Student: The target is an Rrf2 family transcriptional regulator from Alicyclobacillaceae: MKVSRKTEYGLRAMVALASMAGVDRTVPLRQVAEAESIPEQFLDQIMAKLRRAGFVTSVRGAGGGYQLSRPPEAISIGALVRLLEGSLAPIACVTEEGNESPESVCDLYRSCRTRNVWMRVAVAVTNALDALTLADVMYDDIPLHA

The starting minibinder is: GYARFDRAFAAAYERHREDGSDDLPDDENNRRFLESAKRALEELARANGLSLRIEMDDEEADDDDFERLFQIAYALFRRLQQ

Predicted structure:
Amino acid sequence: MKVSRKTEYGLRAMVALASMAGVDRTVPLRQVAEAESIPEQFLDQIMAKLRRAGFVTSVRGAGGGYQLSRPPEAISIGALVRLLEGSLAPIACVTEEGNESPESVCDLYRSCRTRNVWMRVAVAVTNALDALTLADVMYDDIPLHA
Amino acid sequence: GYARFDRAFAAAYERHREDGSDDLPDDENNRRFLESAKRALEELARANGLSLRIEMDDEEADDDDFERLFQIAYALFRRLQQ
Repeated sequence: MKVSRKTEYGLRAMVALASMAGVDRTVPLRQVAEAESIPEQFLDQIMAKLRRAGFVTSVRGAGGGYQLSRPPEAISIGALVRLLEGSLAPIACVTEEGNESPESVCDLYRSCRTRNVWMRVAVAVTNALDALTLADVMYDDIPLHA
Repeated sequence: GYARFDRAFAAAYERHREDGSDDLPDDENNRRFLESAKRALEELARANGLSLRIEMDDEEADDDDFERLFQIAYALFRRLQQ
């Protein structure tokens, strides 16, 4: 279960943006890029994806930049990871909800017992991530034994 | 340090940038970004005496290519600090 670098930096950028701006200020892209040591052009692509999905808005002009579209308490970590990573499912024949994928290419149709292991993983990961908000990450308020 | 690298990469990127648009499909904008970033990294490496060739399928560029280019950019940054 590896998280892509794009997803890691997208989450870090969101935390940095929230911390720098709060909910009512914009932050220039370069400032976020420098704070997180991300090449600005790569960060621009990540932020564009986040903007199109409605997680951030951009403001043009000299005082412009990016800001959160809503308070950190209203931004799901599961939604962010799902957007940036694509699927949370550990294998192709399982959905992130823990069901059989209709586009599975596995030869072990209906008789595969190991798929149930990955169904349980998919549900556990999805539940864990969907239980977190950006605010939880910002304030280090994440229970580790839940 | 990093700010200098970021400015150098941005300059190289602009020399290779294909015009994009919010009106284009996300996959086309991603493809254009990846091609421009690839060329910028090759140029920046060459300008610093390094031989770098990045292989990509221009028609099927995806998130794996994004991740790979990102890792290359970061490795180049660390190399050029010394």

Tutor: Every structure and binding outcome here comes from prediction, and none from measurement.

Student: Would Y2I/D6L hurt how this binder sticks to the target?

Tutor: Yes, it's predicted to hurt. Both substitutions put aliphatic side chains in the binder's first helix, one replacing a ring and the other an acid. Neither the start nor the variant has a reliable placement on the target, so contacts can't explain the loss.

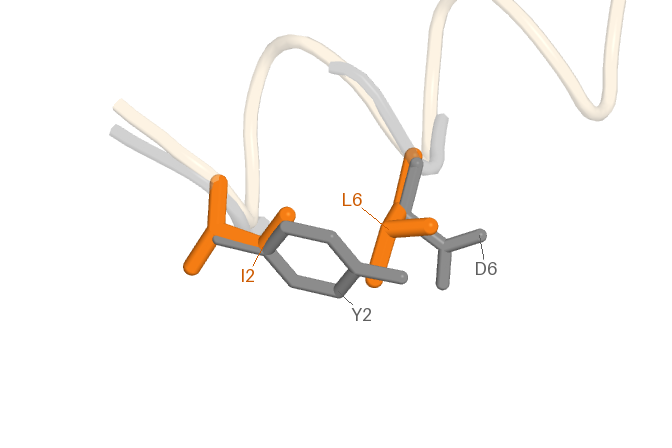
Y2I/D6L is shown with the old binder laid onto the new pose, old side chains gray and new ones orange, and no target residue (blue in other close-ups) near enough to draw. These views use one predicted model apiece and draw its polar contacts as dashes; the text counts only contacts that most of the models share.

Student: Good or bad for binding: Y13R?

Tutor: Bad, by prediction. An aromatic ring in the first helix gives way to a flexible, positive side chain. The ring may offer useful packing, but there is no dependable pose to check that against.

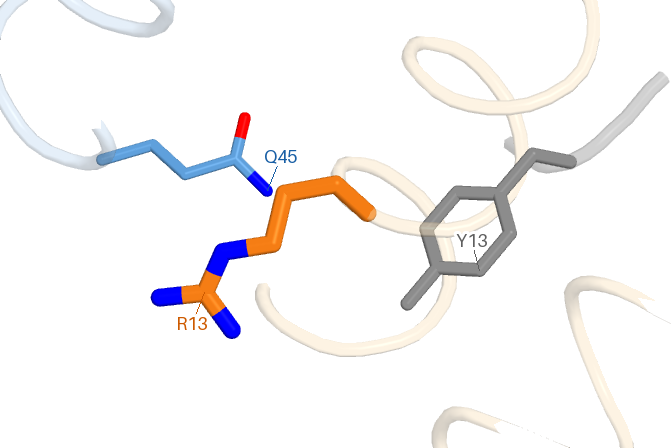
Y13R appears with target Q45, the old binder overlaid on the new pose.

Student: True or false: F33N/F70S would outperform the start in binding the target.

Tutor: False, it's expected to underperform. The binder's second and third helices each trade a phenylalanine for a small polar residue. Lost hydrophobic surface is a plausible cause, though the placement is uncertain and the two effects can't be separated.

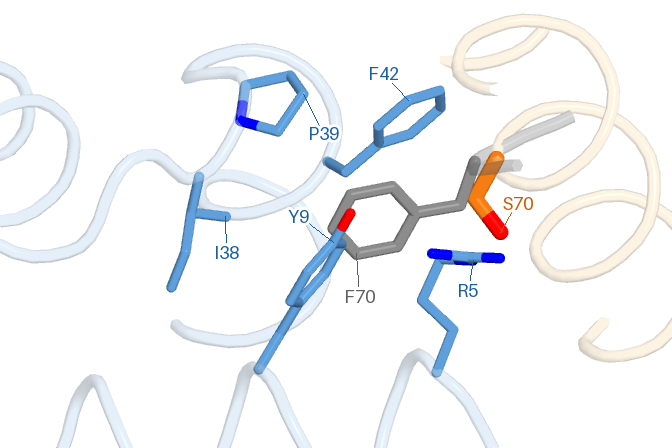
F70S is shown with target R5, Y9, I38, P39 and F42.

Student: Would F66S hurt binding?

Tutor: Yes, it's predicted to. The docking is again unresolved, but this substitution comes alone, which suggests that this third-helix position needs more bulk or hydrophobic surface than serine offers.

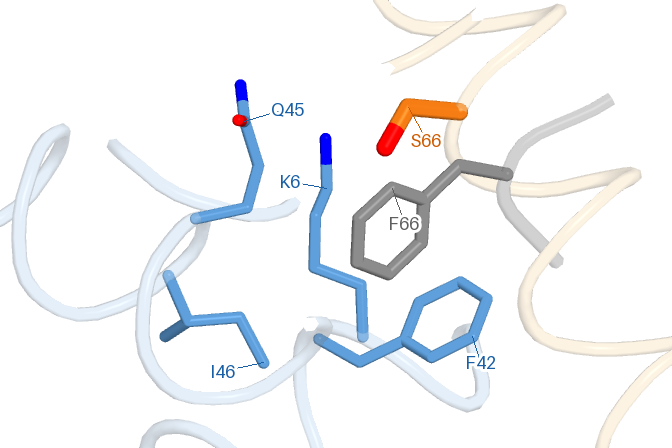
F66S is shown with target K6, F42, Q45 and I46.

Student: Is A37L good or bad for binding?

Tutor: Bad, in the prediction. Leucine is much larger than the alanine it replaces in the second helix, so it may crowd its neighbours. Without a trustworthy pose, that remains a guess.

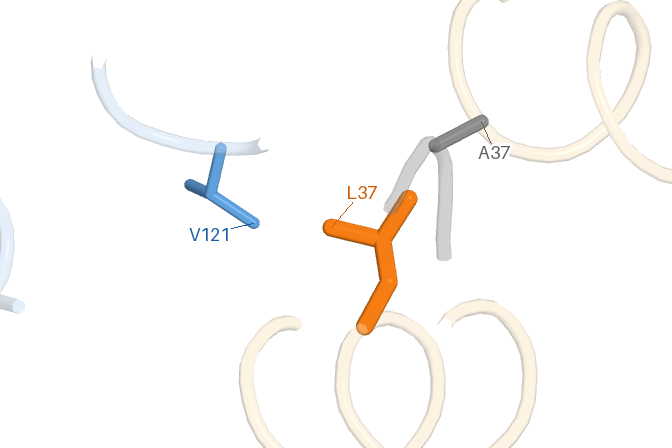
A37L appears with target V121, the old binder overlaid on the new pose.

Student: True or false: R7Y/Y13Q/F66L/L69Y would bind better than the start.

Tutor: False, it should do worse. Binder positions 7 and 69 gain rings while 13 and 66 lose them, and there are no reliable contacts to show which change matters.

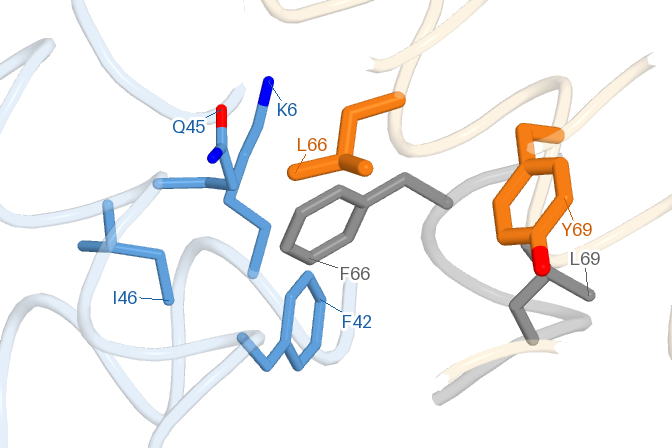
F66L and L69Y are drawn with target K6, F42, Q45 and I46.

Student: Would Y13F/F33K weaken the binder's hold?

Tutor: Yes, that's the prediction. Binder position 13 loses only a hydroxyl, while 33 exchanges a hydrophobic ring for a charge. The latter is the more drastic chemistry, but the placement is unsettled and either could be responsible.

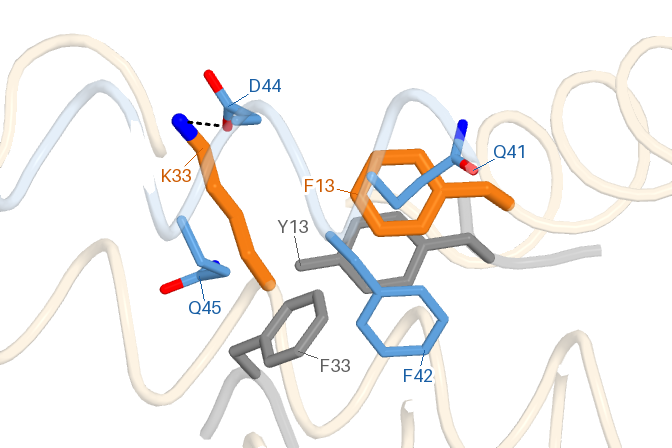
Y13F/F33K is shown with target Q41, F42, D44 and Q45.

Student: Good or bad for binding: F66Y?

Tutor: Neither, as it's predicted to do about the same, still with no dependable pose. Tyrosine is tolerated where serine is not, which suggests that the ring is what counts at binder position 66. The start remains the working design.

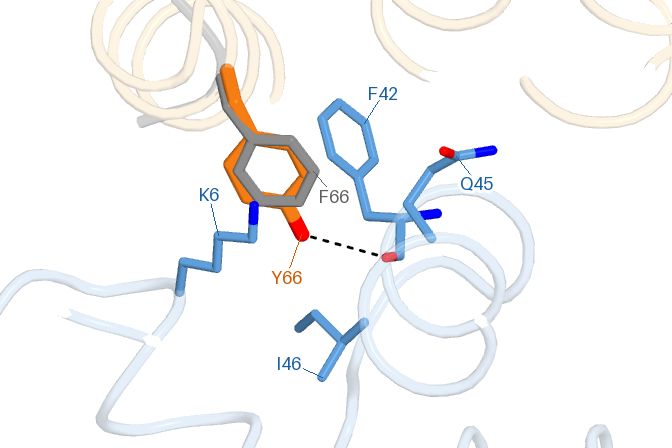
F66Y is drawn with target K6, F42, Q45 and I46.

Student: True or false: Y2F would outperform the working design.

Tutor: True, it's predicted to outperform it by a wide margin. The binder goes from an uncertain placement to a defined one, with its F2 lying against S37, I38 and P39 in a target loop. Only a hydroxyl is removed, so a plausible reading is that a plain ring settles there without the cost of stripping water from a polar group. Y2F is carried forward.

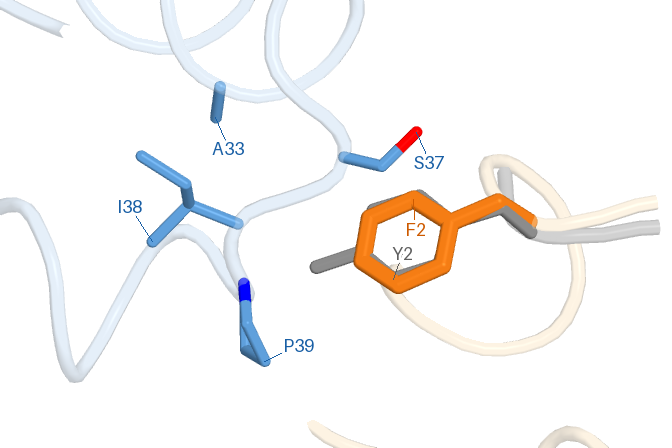
Y2F is shown with target A33, S37, I38 and P39.

Student: Would A37D hurt how this new working design sticks?

Tutor: Yes, it's predicted to hurt badly. Binder A37 just grazes target F42, and with aspartate the defined pose disappears. A charge is probably unwelcome beside that ring. Since leucine also loses here, the position may simply need to stay small.

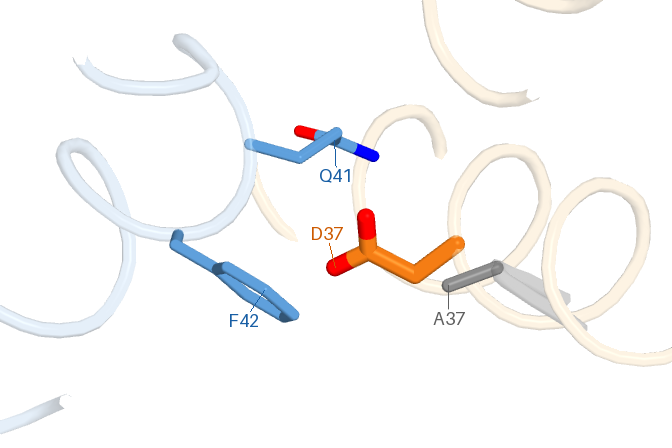
A37D is drawn with target Q41 and F42.

Student: Good or bad for binding: F33R/Y74F?

Tutor: Very bad, by prediction. Binder F33 rests against target Q41, F42 and Q45, while binder Y74 touches target P39 and hydrogen-bonds to the backbone of S37. The variant has no reliable placement. Arginine brings charge to a packing site and phenylalanine lacks tyrosine's bonding hydroxyl, so both may contribute.

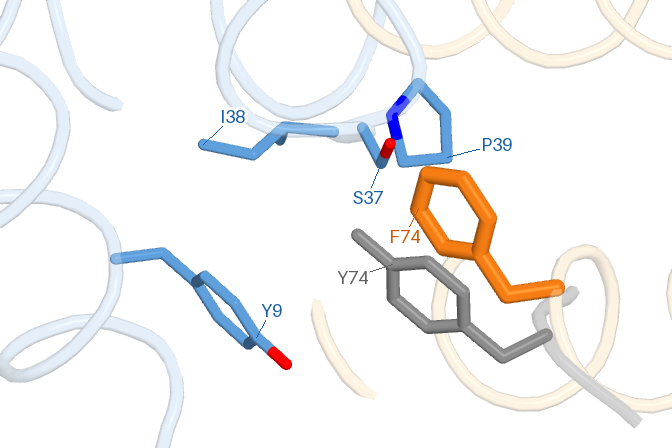
Y74F appears with target Y9, S37, I38 and P39, the variant overlaid on the earlier pose.

Student: True or false: Y13H/F33M would beat the working design.

Tutor: False, it's expected to fall far short. Binder Y13 and F33 both lean on target Q41, with F33 also reaching F42 and Q45, and after the swap the docking becomes uncertain. Histidine is smaller than tyrosine and methionine more flexible than phenylalanine, so they may cover this target helix less well.

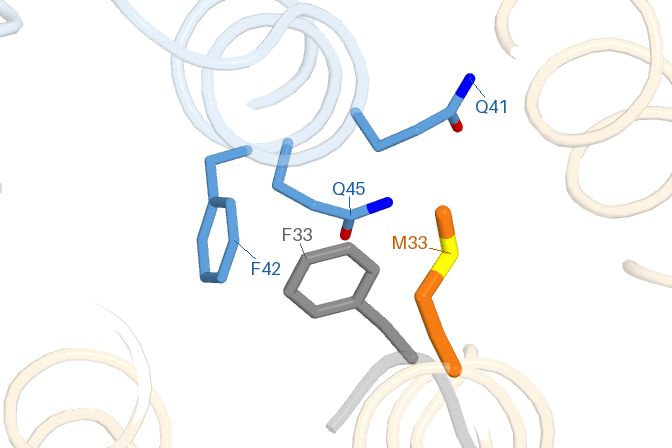
F33M appears with target Q41, F42 and Q45, the variant overlaid on the earlier pose.

Student: Would F2Y/D6Q/A11E/F70A hurt binding?

Tutor: Yes, it's predicted to hurt. Binder Y2 keeps target S37, trades P39 for E34 and hydrogen-bonds to the I38 backbone. Binder Q6 keeps the aspartate's bond to the target E40 backbone, sheds the like charge and adds a bond to Q41, but also leaves P39. Position 11 makes no steady contact either way.

Binder F70 touches target Y9, I38, P39 and F42, whereas A70 touches R5, Y9 and F42. Elsewhere, binder F9 loses target P39, F66 loses target Q45, and E67 loses its bond to the target K6 backbone. The lost packing, especially around P39, seems to outweigh the new hydrogen bonds.

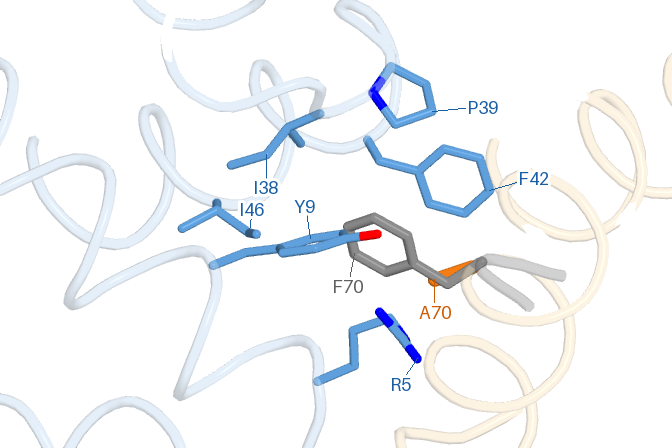
F70A is shown with target R5, Y9, I38, P39, F42 and I46.

Student: Good or bad for binding: A8R/Q71D?

Tutor: Good, with a large predicted gain. Binder Q71 already lies against target R5, and D71 keeps that contact while adding a salt bridge. Binder position 8 has no steady target contact before or after. The charge pair is the likelier explanation, though no variant isolates it. Both substitutions join the working design.

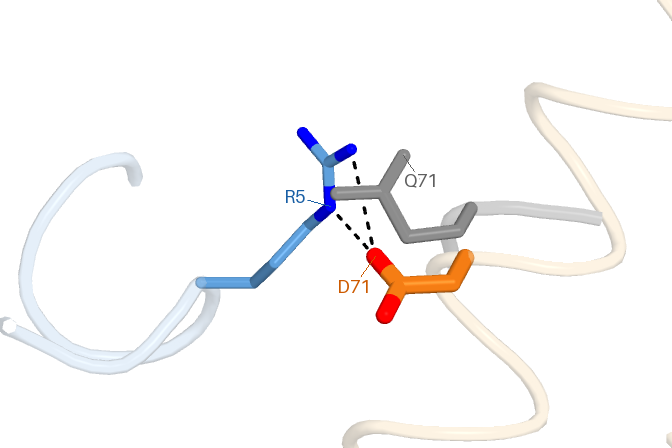
Q71D is drawn with target R5.

Student: True or false: F9L/Y74W would outperform that design.

Tutor: False, it should underperform. Binder F9 covers target P39, Q41 and F42, while L9 only brushes P39. Binder Y74 meets target R5, Y9 and P39 and bonds to the S37 backbone, while W74 merely rests on S37. Both positions lose contacts, even though tryptophan is the larger side chain.

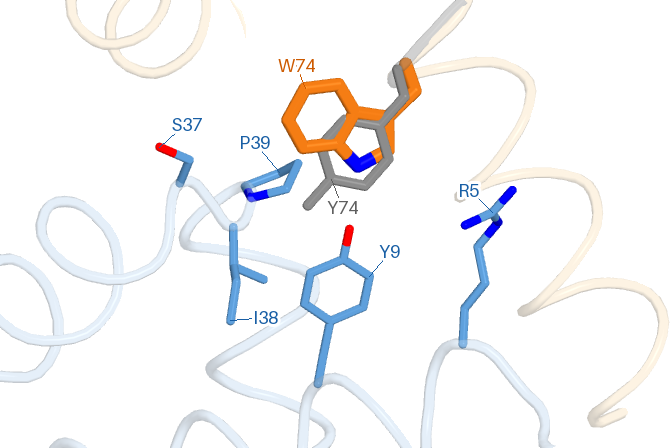
Y74W is shown with target R5, Y9, S37, I38 and P39.

Student: Would D6S/F66Q loosen the binder's hold?

Tutor: Yes, the predicted loss is large. Binder D6 sits against target P39 and E40 and bonds to the E40 backbone, while binder F66 lies across target K6, F42, Q45 and I46. The variant can't be placed with confidence. Serine removes an acid near E40, but any relief is probably outweighed by its shorter reach, the missing ring at 66, or both.

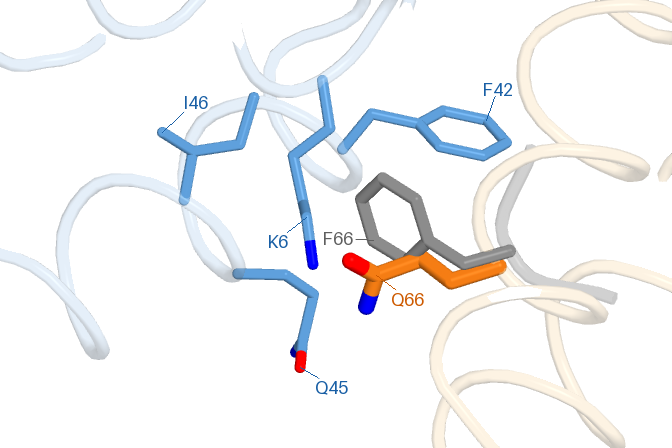
F66Q is drawn with target K6, F42, Q45 and I46.

Student: Is F70Y good or bad for binding?

Tutor: Bad, and predicted to be much worse. Either ring touches target R5, Y9, I38, P39 and F42, so those contacts don't explain it. However, binder Y74 loses target P39 and its bond to the S37 backbone, while binder A3 picks up target E34. The added hydroxyl may fit poorly in this largely nonpolar site and shift the binder.

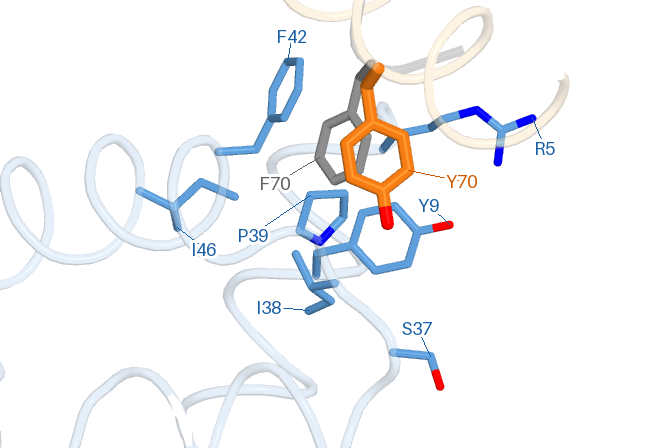
F70Y is shown with target R5, Y9, S37, I38, P39, F42 and I46.

Student: True or false: F33Y/F70I would bind better than the working design.

Tutor: False, it's expected to be far worse. Binder F33 and F70 both press on target F42 and its neighbours, and without them no dependable pose remains. A hydroxyl at 33 might disturb the packing, as might isoleucine at 70, which branches close to the backbone.

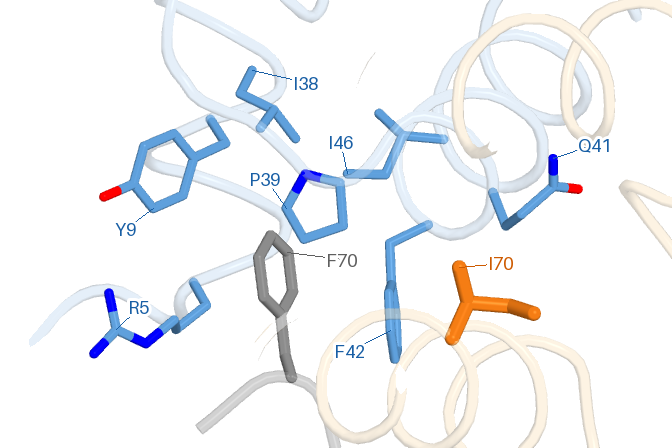
F70I appears with target R5, Y9, I38, P39 and F42, the variant overlaid on the earlier pose.

Student: Would G20Q/E35V/F70L/A73L hurt how the binder sticks?

Tutor: No, it's predicted to help, actually. In a binder loop, Q20 gains a hydrogen bond to target Q45 where glycine has no steady contact. Position 35 has none before or after. Binder L70 keeps target R5, Y9, P39 and F42 but gives up I38, and binder L73 packs against P39 and F42, which alanine only grazes.

Elsewhere, binder A10 meets target Q41, and binder R7 meets target R30 despite their like charges. Binder F2 loses target S37 and I38, and D6 stops packing against target E40. The two leucines may share the hydrophobic patch well, but credit belongs to the whole set, which is carried forward.

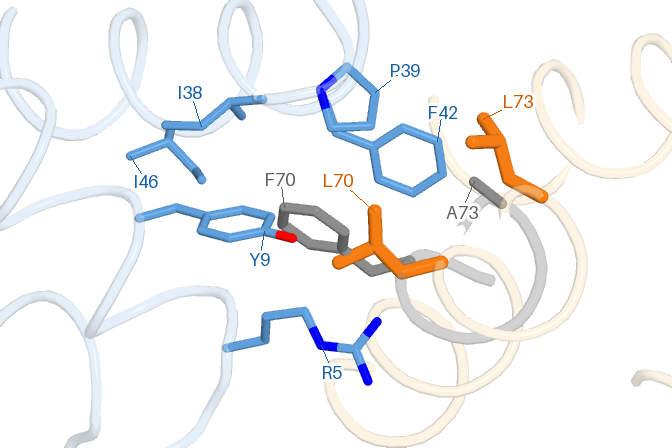
F70L and A73L are drawn with target R5, Y9, I38, P39, F42 and I46.

Student: Which design is best overall?

Tutor: The one carrying Y2F/A8R/G20Q/E35V/F70L/Q71D/A73L. It has a confidently modelled interface and is predicted to bind far better than the start: GFARFDRRFAAAYERHREDQSDDLPDDENNRRFLVSAKRALEELARANGLSLRIEMDDEEADDDDFERLLDILYALFRRLQQ

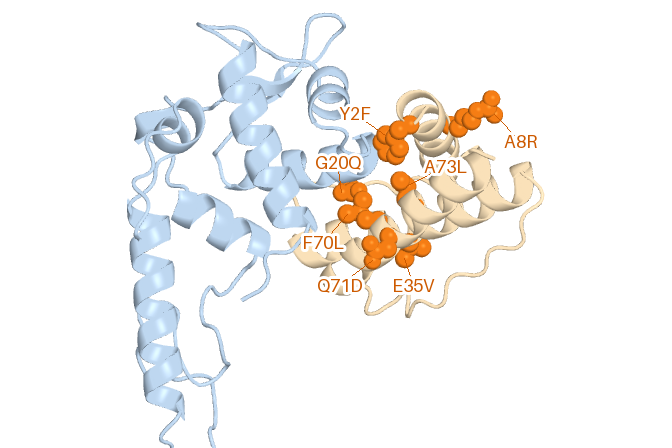
The whole final complex is shown with the target pale blue, the binder pale orange and side chains that differ from the start as orange spheres.

Student: So what does this target want from a binder?

Tutor: The predictions favor hydrophobic cover over target P39 and F42 and the residues beside them. On the binder, that means phenylalanine at 2, an aromatic ring at 66, and leucines at 69, 70 and 73. They also favor keeping binder F9, Y13, F33 and Y74, the last now hydrogen-bonded to target Y9, although the evidence for 9, 33 and 74 comes from combined substitutions.

Around that patch, they favor acids facing the target's positive residues: binder D71 with target R5, D63 with K6, D22 with R51, and D26 with K49 and R52. Of those binder positions only 71 is varied, so the others rest on the modelled structure alone. Hydrogen bonds complete the rim, from binder D6 to the target E40 backbone, binder E67 to the R5 and K6 backbone, and binder Q20 to Q45.

They disfavor tyrosine at binder position 2 or 70, arginine at 13, serine at 66, and leucine or aspartate in place of the small A37. A single hydroxyl is predicted to be tolerated at 66 and very costly at 2 and 70, so even a conservative substitution has to be judged by where it sits.